Target, Streptomyces protein kilB: MDWLAPVSAVIGGGIAVASGWTVERSRWKREDARQERDRRTALYADYLAAVLSAREQIWHASRWRELPRAERIALARNSLRDSQVYPMRDRILLVGSPRLGELSYEIVRRLTAYRDAVIEELDDSNAELHAAWDSINEARDALTVAMRTDLDSLRI

Starting binder, an 85-residue minibinder: GELERRFSRRLARIDRATFRRSLKAFKGAEKAEAKVKEEAKGLSPEEAKKKRKELYERIIETHNEIVARFAADMAQAIRDYLAAP

Folding the sequences together gives this model.
């Protein structure tokens, strides 16, 4: 009987310590995962908004016929920089999947093509401009699918 | 599954609502542009420039509001998706 009591106390103490340590480690892992989800959610939403902002600025340059041509060109040329797409794209490349990084670069290429087409023609009624607009939206749809997939890996 | 389909439908609704707001804003800008052009006919070059600047500022404000709402809607949609059981 005597050796059973000391052995039971040691086993009970070890189990309690291990259980407490395991619960605390699990809580820290969930908190870290939640913080990462919040960070990526903000980044992804902000990037999609930056893409929208750039597209809209290019579109305004194509439609604002009252502005002198040089000012319309400047508006279109500054659109991508002013929307912050470049630094956000680079952050996505660092933290996201390789696929997400690839799509983030692709949509910037399509924004660039739209900008250049607008500068060349300065008229959004052109069929090439409509195709460039649609091409951006197609890339954005693919990007949002990849963002969802990336965020799914962080669901608890 | 069903959760992913709901998320996709919500993103589509946000996109359509944003597109409708952008189109409405553009049509409003066209009408305001025409009105400013007509009003400027009787103004000095300096007064006409001021009216056009005020119009441009209002168009930029509307653009920023649309972009900010889109960012908030997208962030909330993502948060709701991640929090769903």
């Amino acid at each position: 009987m005597d050796w059973l009591a000391p052995v039971s106390a040691v086993i009970g103490g070890g189990i309690a310590v291990a259980s407490g340590w395991t619960v605390e480690r699990s809580r820290w892992k969930r908190e870290d995962a939640r913080q990462e989800r919040d960070r990526r959610t903000a980044l992804y939403a902000d990037y999609l908004a930056a893409v929208l902002s750039a597209r809209e600025q290019i579109w305004h340059a194509s439609r604002w016929r009252e502005l002198p041509r040089a000012e319309r060109i400047a508006l279109a040329r500054n659109s991508l920089r002013d929307s912050q797409v470049y630094p956000m794209r680079d952050r996505i490349l660092l933290v996201g999947s390789p696929r997400l990084g690839e799509l983030s670069y692709e949509i910037v290429r399509r924004l660039t093509a739209y900008r250049d087409a607008v500068i060349e023609e300065l008229d959004d009624s052109n069929a090439e401009l409509h195709a460039a607009w649609d091409s951006i939206n197609e890339a954005r749809d693919a990007l949002t699918v990849a963002m969802r997939t990336d965020l799914d890996s962080l669901r608890i | 599954g069903e959760l992913e389909r709901r998320f996709s439908r919500r993103l589509a609704r946000i996109d359509r609502a944003t597109f409708r707001r952008s189109l409405k804003a553009f049509k409003g800008a066209e009408k305001a542009e025409a009105k400013v052009k007509e009003e400027a006919k009787g103004l000095s070059p300096e007064e006409a420039k001021k009216k056009r600047k005020e119009l441009y500022e209002r168009i930029i404000e509307t653009h920023n509001e649309i972009v900010a709402r889109f960012a908030a809607d997208m962030a909330q949609a993502i948060r709701d998706y991640l929090a769903a059981p």

The site on kilB includes a helical stretch from Thr41 to Arg63, a loop bearing Trp64, Glu66 and Leu67, and a second helical stretch from Arg140 to Asp152, followed by Arg155. The binder lays two helices across this surface. Structures and binding outcomes alike come from computer predictions of the interface, and none is measured.

Each design edits the incumbent, meaning the best binder so far, and is compared with it. Edited residues always belong to the binder.

## Design 1: Position 85

Q: What follows from changing the binder's C-terminal Pro85 to Ser?

A: Predicted binding is about the same, and the edit is set aside. Proline only grazes target Arg155, whereas serine forms side-chain and backbone hydrogen bonds with it. Binder Tyr81 and Ala84 lose their backbone bonds to that arginine, so the gain and loss may cancel.

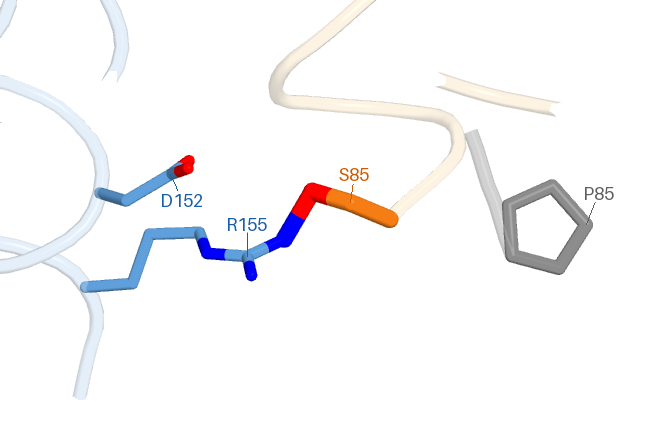
Pro85 to Ser near target Asp152 and Arg155, with the old side chain gray, the new one orange and target residues blue. Only one of the repeated predictions is pictured each time, with dashes for its possible hydrogen bonds; the discussion ignores those that don't recur across predictions.

## Design 2: Positions 7, 63, 71 and 81

Q: How does the binder fare with Phe7 to Ala, His63 to Tyr, Ala71 to Gly and Tyr81 to Phe?

A: It is expected to be a far weaker binder, and the incumbent stays. The model cannot place it reliably, so its contacts are unknown. The edits remove the Phe7 ring that lies against target Arg148 and replace groups that hydrogen-bond to target Ser53 and Asp152. Glycine may also loosen the second helix, but no single edit can be blamed.

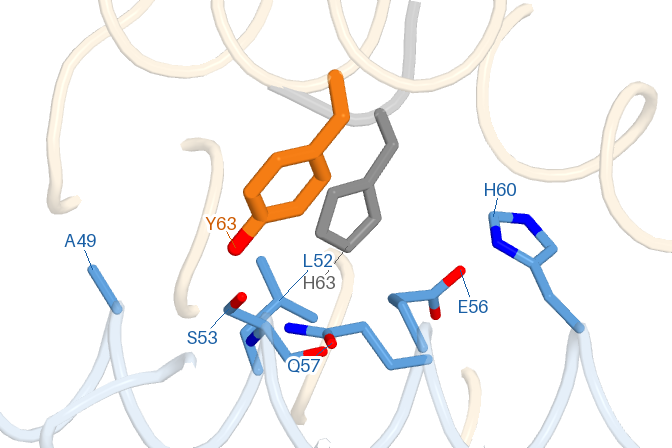
His63 to Tyr, overlaid on the earlier pose, near target Ser53, Glu56 and Gln57.

## Design 3: Position 55

Q: What does Leu55 to Glu do in the second helix?

A: Predicted binding hardly moves, so Leu55 remains. Neither side chain makes lasting contact with kilB, which probably explains why the added charge matters so little.

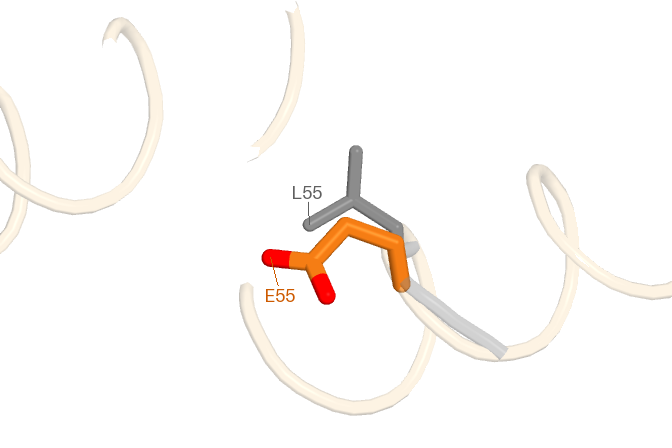
Leu55 to Glu, with no target residue close enough to draw.

## Design 4: Positions 26, 59, 79 and 82

Q: What comes of combining Phe26 to Tyr, Ile59 to Val, Arg79 to Ile and Leu82 to Arg?

A: The design is predicted to bind far worse and is dropped. No dependable pose emerges. In the incumbent, Phe26 meets target Trp59 and Arg63, Ile59 meets target Trp64, and Arg79 skims target Thr41. Leu82 nestles against target Arg37, Leu151 and Arg155, where another positive charge could be repelled, though these edits cannot be judged separately here.

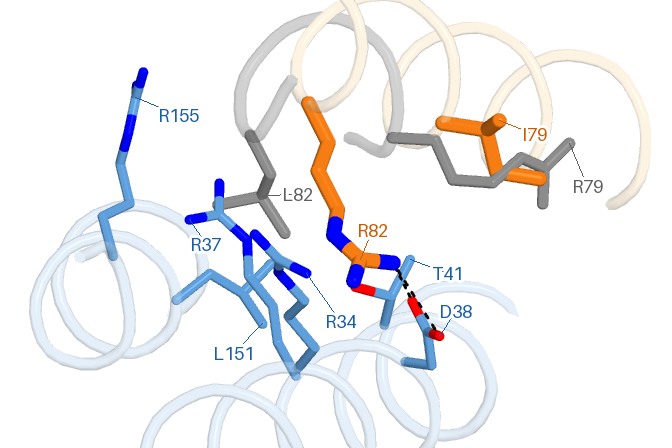
Leu82 to Arg and Arg79 to Ile near target Arg37, Thr41, Leu151 and Arg155.

## Design 5: Position 63

Q: What is the effect of His63 to Leu in the second helix?

A: The design is predicted to bind about as well, and His63 stays. Histidine rests against target Ser53 and hydrogen-bonds to it, while leucine leans on target Glu56 instead. The hydrogen bond therefore seems replaceable by nonpolar contact.

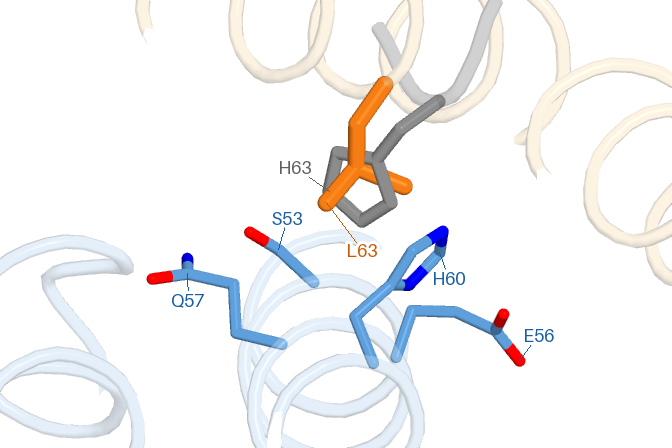
His63 to Leu near target Ser53 and Glu56.

## Design 6: Positions 1, 15, 19 and 85

Q: What happens with Gly1 to Ser, Asp15 to His, Phe19 to Asp and Pro85 to Ser together?

A: Predicted binding is far stronger, and all four edits enter the new incumbent. Position 15 trades a salt bridge with target Arg140 for packing against it and a hydrogen bond to target Thr144. Position 19 gives up contact with target Trp133 and forms salt bridges with target Arg55 and Arg140.

Ser1 makes no lasting contact, and Ser85 only brushes target Arg155. The pair at 15 and 19 is thus the likeliest source of the gain, perhaps because the negative charge now sits between two arginines, but neither edit is tested alone.

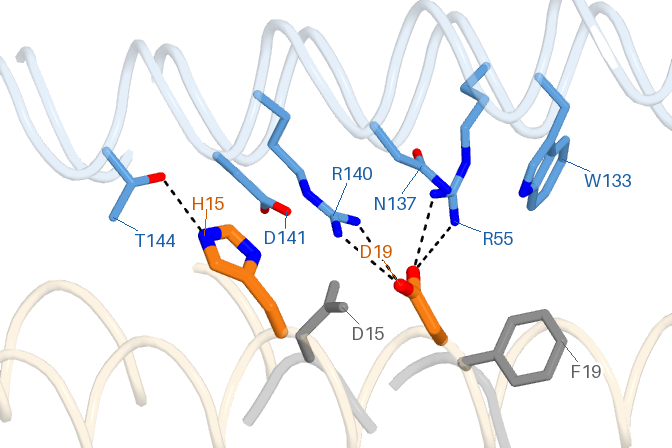
Asp15 to His and Phe19 to Asp near target Arg55, Trp133, Arg140 and Thr144.

## Design 7: Position 63

Q: How does His63 to Lys compare with the incumbent?

A: It is expected to be a weaker binder and is not kept. Lysine retains the hydrogen bond to target Ser53 and adds one to target Gln57, but loses histidine's contact with target Glu56. Elsewhere, the bond from binder His15 to target Thr144 and the bridge from binder Asp19 to target Arg140 disappear. Since leucine was tolerated earlier, a compact, uncharged side chain may matter more here than hydrogen bonding.

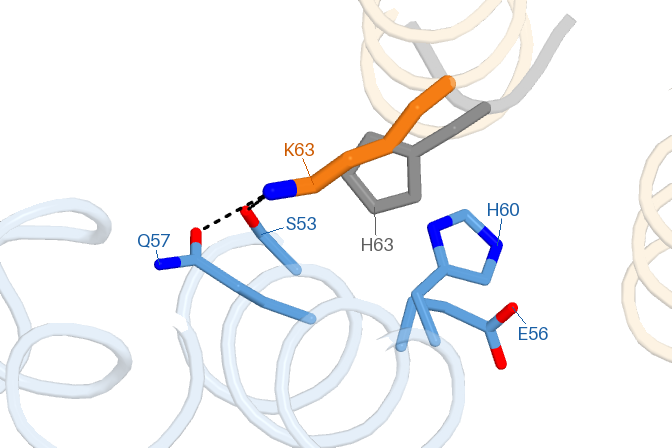
His63 to Lys near target Ser53, Glu56 and Gln57.

## Design 8: Position 22

Q: What results from Ser22 to Met in the first helix?

A: The edit is predicted to stabilize the complex and joins the incumbent. Serine's hydrogen bond to target Glu56 gives way to methionine lying against that residue. The longer, nonpolar side chain plausibly buries more surface.

The gain comes even though binder Asp19 now sits close to the like charge of target Glu56. The His15 and Asp19 bonds lost in Design 7 vanish here too, so their loss alone is unlikely to explain that result.

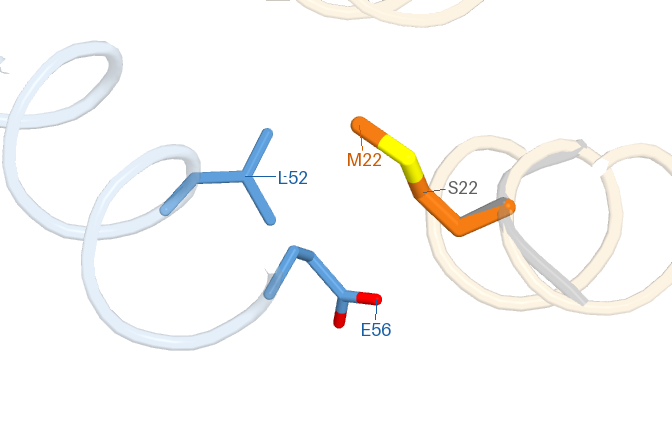
Ser22 to Met near target Leu52 and Glu56.

## Design 9: Position 23

Q: Does Leu23 to Asp, in the first helix, change the prediction?

A: Predicted binding stays level, and Leu23 is retained. Leucine only brushes target Trp59, and aspartate has no persistent partner, so there seems to be little to lose at this edge of the interface.

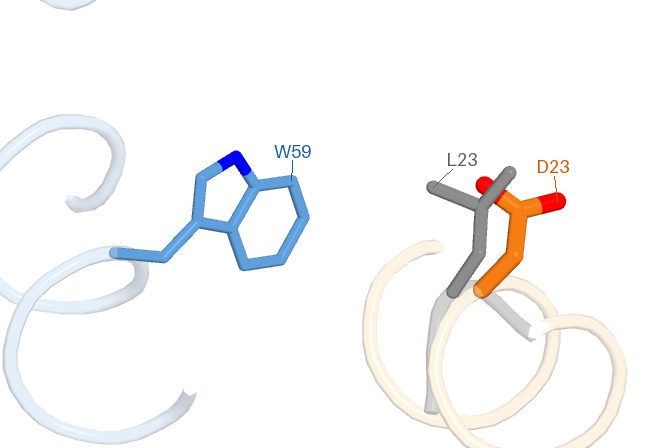
Leu23 to Asp near target Trp59.

## Design 10: Position 26

Q: What does Phe26 to Tyr do on its own?

A: It is expected to be about as strong a binder, so Phe26 stays. Phenylalanine lies among target Trp59, His60, Arg63 and Trp64, and tyrosine keeps all of these but Arg63. The shared aromatic ring appears to do the work, with no evident benefit from the hydroxyl.

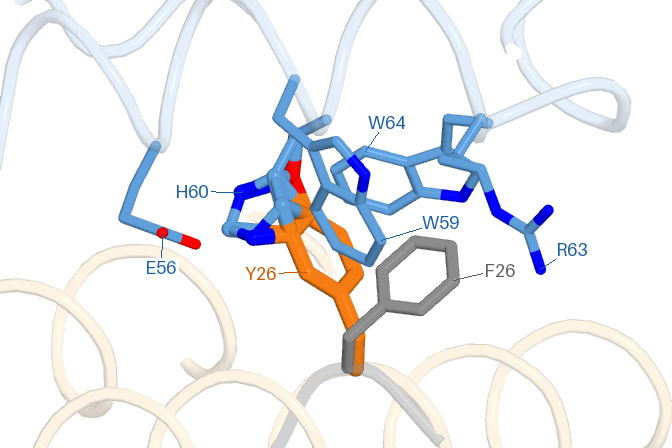
Phe26 to Tyr near target Trp59, His60, Arg63 and Trp64.

## Design 11: Position 68

Q: What follows from Ala68 to Met in the second helix?

A: The edit leaves the predicted stability of the complex much as it was and is not adopted. Neither residue holds a contact with kilB. A distant salt bridge appears between binder Glu4 and target Arg148, without apparent benefit.

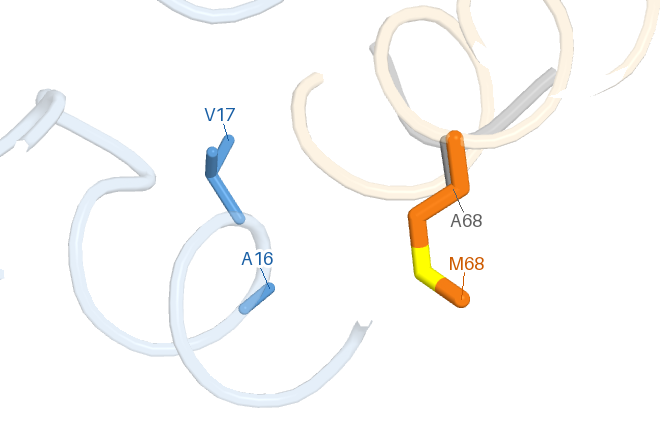
Ala68 to Met near target Ala16 and Val17.

## Design 12: Position 67

Q: How does the second helix take Val67 to Tyr?

A: This design is predicted to bind worse, and Val67 remains. Valine fits against the small target residues Ala49 and Ser53. Tyrosine leaves Ala49 and spreads across target Ile11, Leu52, Ser53 and Glu56. Meanwhile binder Thr18 loses contact with target Leu52, and binder His63 loses its bond to target Ser53. The ring probably crowds its neighbours despite touching more of kilB.

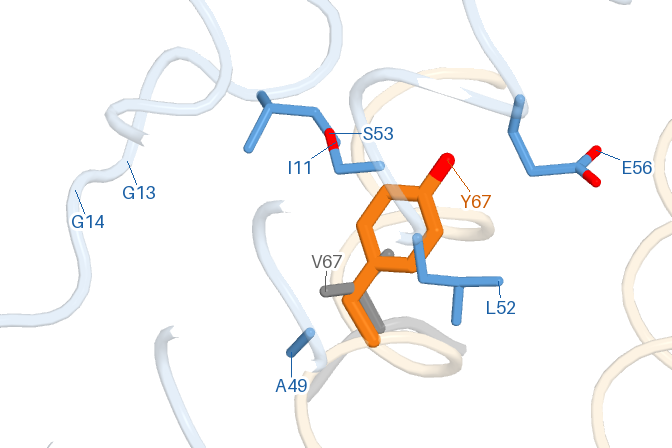
Val67 to Tyr near target Ile11, Ala49, Leu52, Ser53 and Glu56.

## Design 13: Position 67

Q: And what of Val67 to Ser?

A: Predicted binding is far weaker, so valine again stays. Serine makes only glancing contact with target Ala49, Leu52 and Ser53, and binder Met74 loses its hold on target Ala45. Taken with the tyrosine result, this suggests a snug spot that needs a modest nonpolar side chain, which serine is too small and polar to supply.

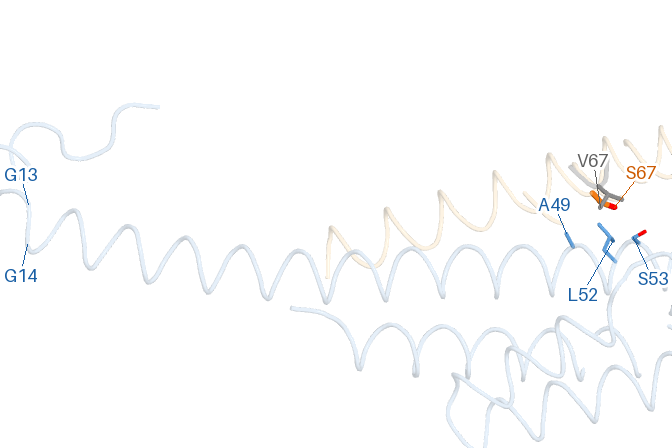
Val67 to Ser near target Ala49, Leu52 and Ser53.

## Design 14: Positions 23, 26, 56 and 70

Q: What comes of Leu23 to Phe, Phe26 to Tyr, Tyr56 to His and Phe70 to Arg together?

A: The set is predicted to destabilize the complex greatly and is discarded. Its placement is too uncertain to read contacts from. In the incumbent, Leu23 and Tyr56 touch kilB only lightly, and Tyr26 alone made little difference. Suspicion falls on the loss of Phe70, which covers target Leu48, Ala49 and Leu52, though this design cannot establish that.

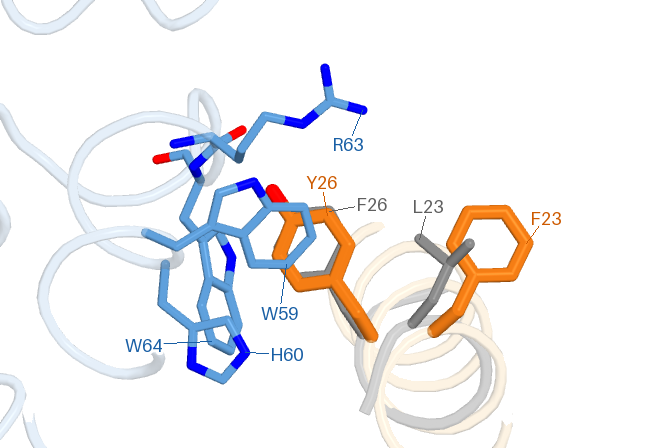
Phe26 to Tyr and Leu23 to Phe, overlaid on the earlier pose, near target Trp59, His60, Arg63 and Trp64.

## Design 15: Position 70

Q: What does Phe70 to Arg do alone?

A: The design is predicted to bind worse, and Phe70 is kept. The binder adopts a different pose, with arginine against target Glu56 and away from target Leu48, Ala49 and Leu52. That nonpolar patch presumably suits a ring better than a charge. The drop is smaller than in Design 14, so the other edits probably contributed there.

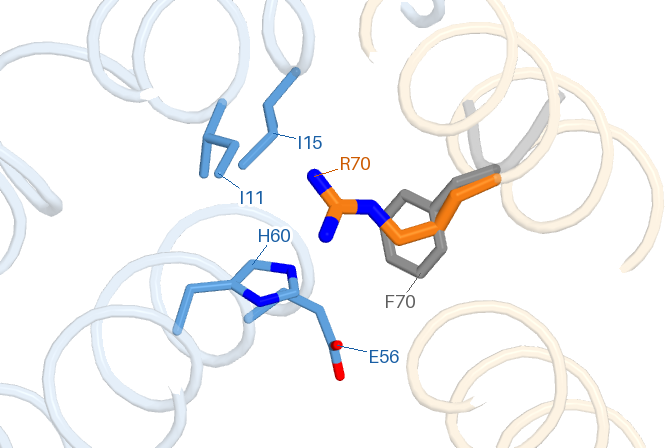
Phe70 to Arg, with the old binder overlaid on the new pose, near target Glu56 and His60.

## Design 16: Position 30

Q: What is the effect of Glu30 to Lys in the first helix?

A: This is expected to be a stronger binder, and it becomes the incumbent. Glutamate merely skims target Arg63. Lysine lies along target Trp64 and forms a salt bridge with target Glu66, while binder Lys37 and Glu33 lose their bridge and packing, respectively, with Glu66. Lysine probably suits this loop because its carbon chain can cover the ring while its tip meets the acid.

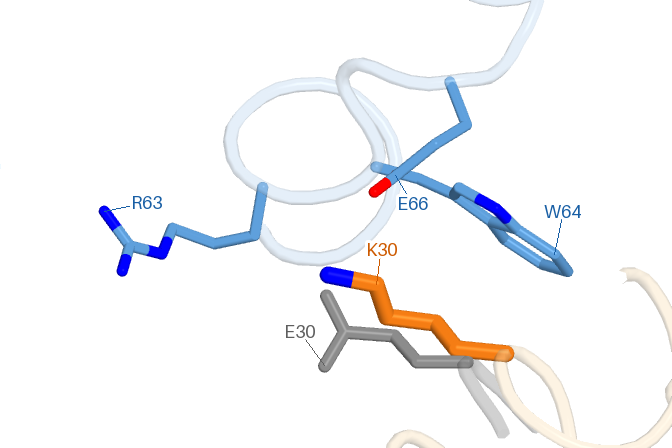
Glu30 to Lys near target Arg63, Trp64 and Glu66.

## Design 17: Position 52

Q: How does Arg52 to Phe, in the second helix, turn out?

A: Predicted binding is essentially unchanged, and Arg52 stays. Arginine forms a salt bridge with target Glu71, while phenylalanine finds no lasting partner. This outlying bridge apparently adds little, perhaps because water competes for both charges.

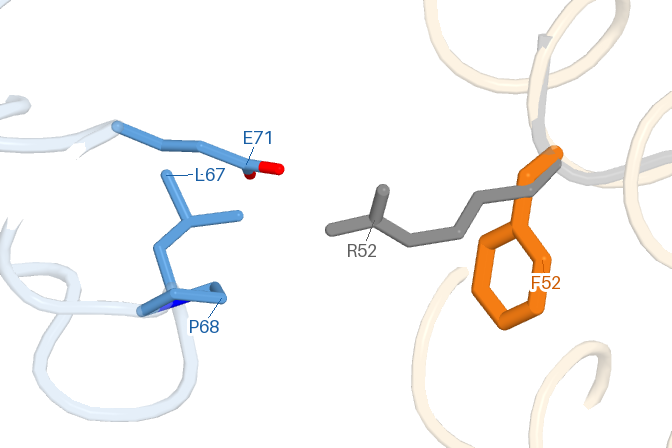
Arg52 to Phe near target Leu67, Pro68 and Glu71.

## Design 18: Position 23

Q: What does Leu23 to Asp do now that Lys30 is present?

A: It is predicted to bind about equally well, and the incumbent stands. Both side chains just graze target Trp59. Binder Ser85 gains a backbone hydrogen bond to target Arg155, again with no clear effect.

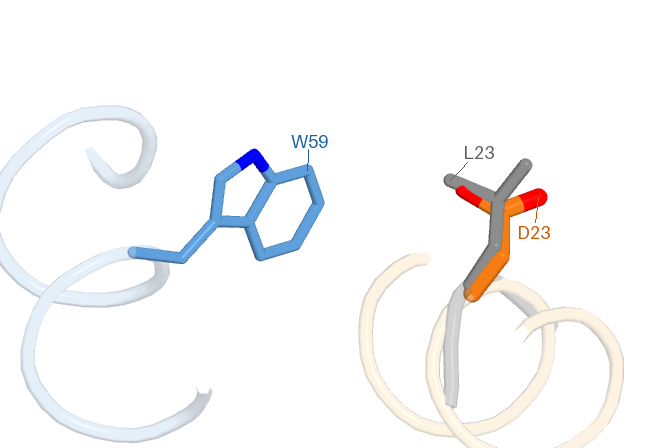
Leu23 to Asp near target Trp59.

## What kilB wants from a binder

The best binder overall is Design 16: SELERRFSRRLARIHRATDRRMLKAFKGAKKAEAKVKEEAKGLSPEEAKKKRKELYERIIETHNEIVARFAADMAQAIRDYLAAS

It carries Gly1 to Ser, Asp15 to His, Phe19 to Asp, Ser22 to Met, Glu30 to Lys and Pro85 to Ser. It is predicted to bind far better than the starting binder, and its interface is modelled with confidence.

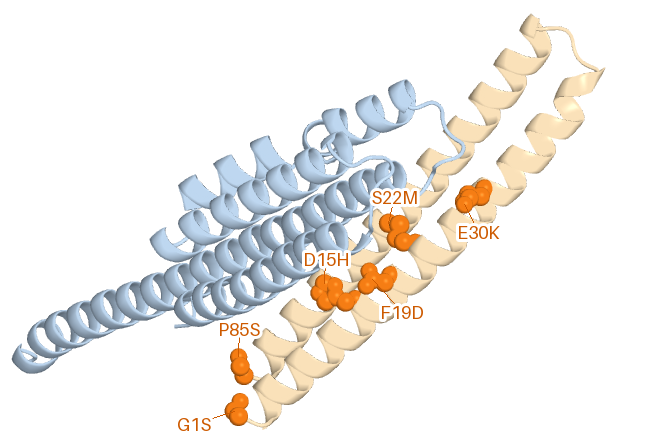
The final complex, with the target pale blue, the binder pale orange and side chains that differ from the start as orange spheres.

The predictions favor a well-fitted nonpolar centre, with binder Val67 against target Ala49 and Ser53, and binder Phe70 over target Leu48, Ala49 and Leu52. Beside these, binder position 63 accepts histidine or leucine.

Along the first helix, they favor methionine at 22 against target Glu56 and lysine at 30 reaching target Trp64 and Glu66. Either phenylalanine or tyrosine serves at 26, among target Trp59, His60 and Trp64. Binder His15 and Asp19, facing target Arg140 and Arg55, are supported only as part of a group. Binder Phe7, Tyr81 and Leu82 contact the stretch from target Arg148 to Asp152, but their individual worth is untested.

Binder positions 23, 52, 55, 68 and 85 look tolerant of the edits tried. The predictions argue against a bulky or small polar side chain at 67, arginine at 70 and lysine at 63, and against assuming that an extra hydrogen bond or salt bridge is a gain in itself.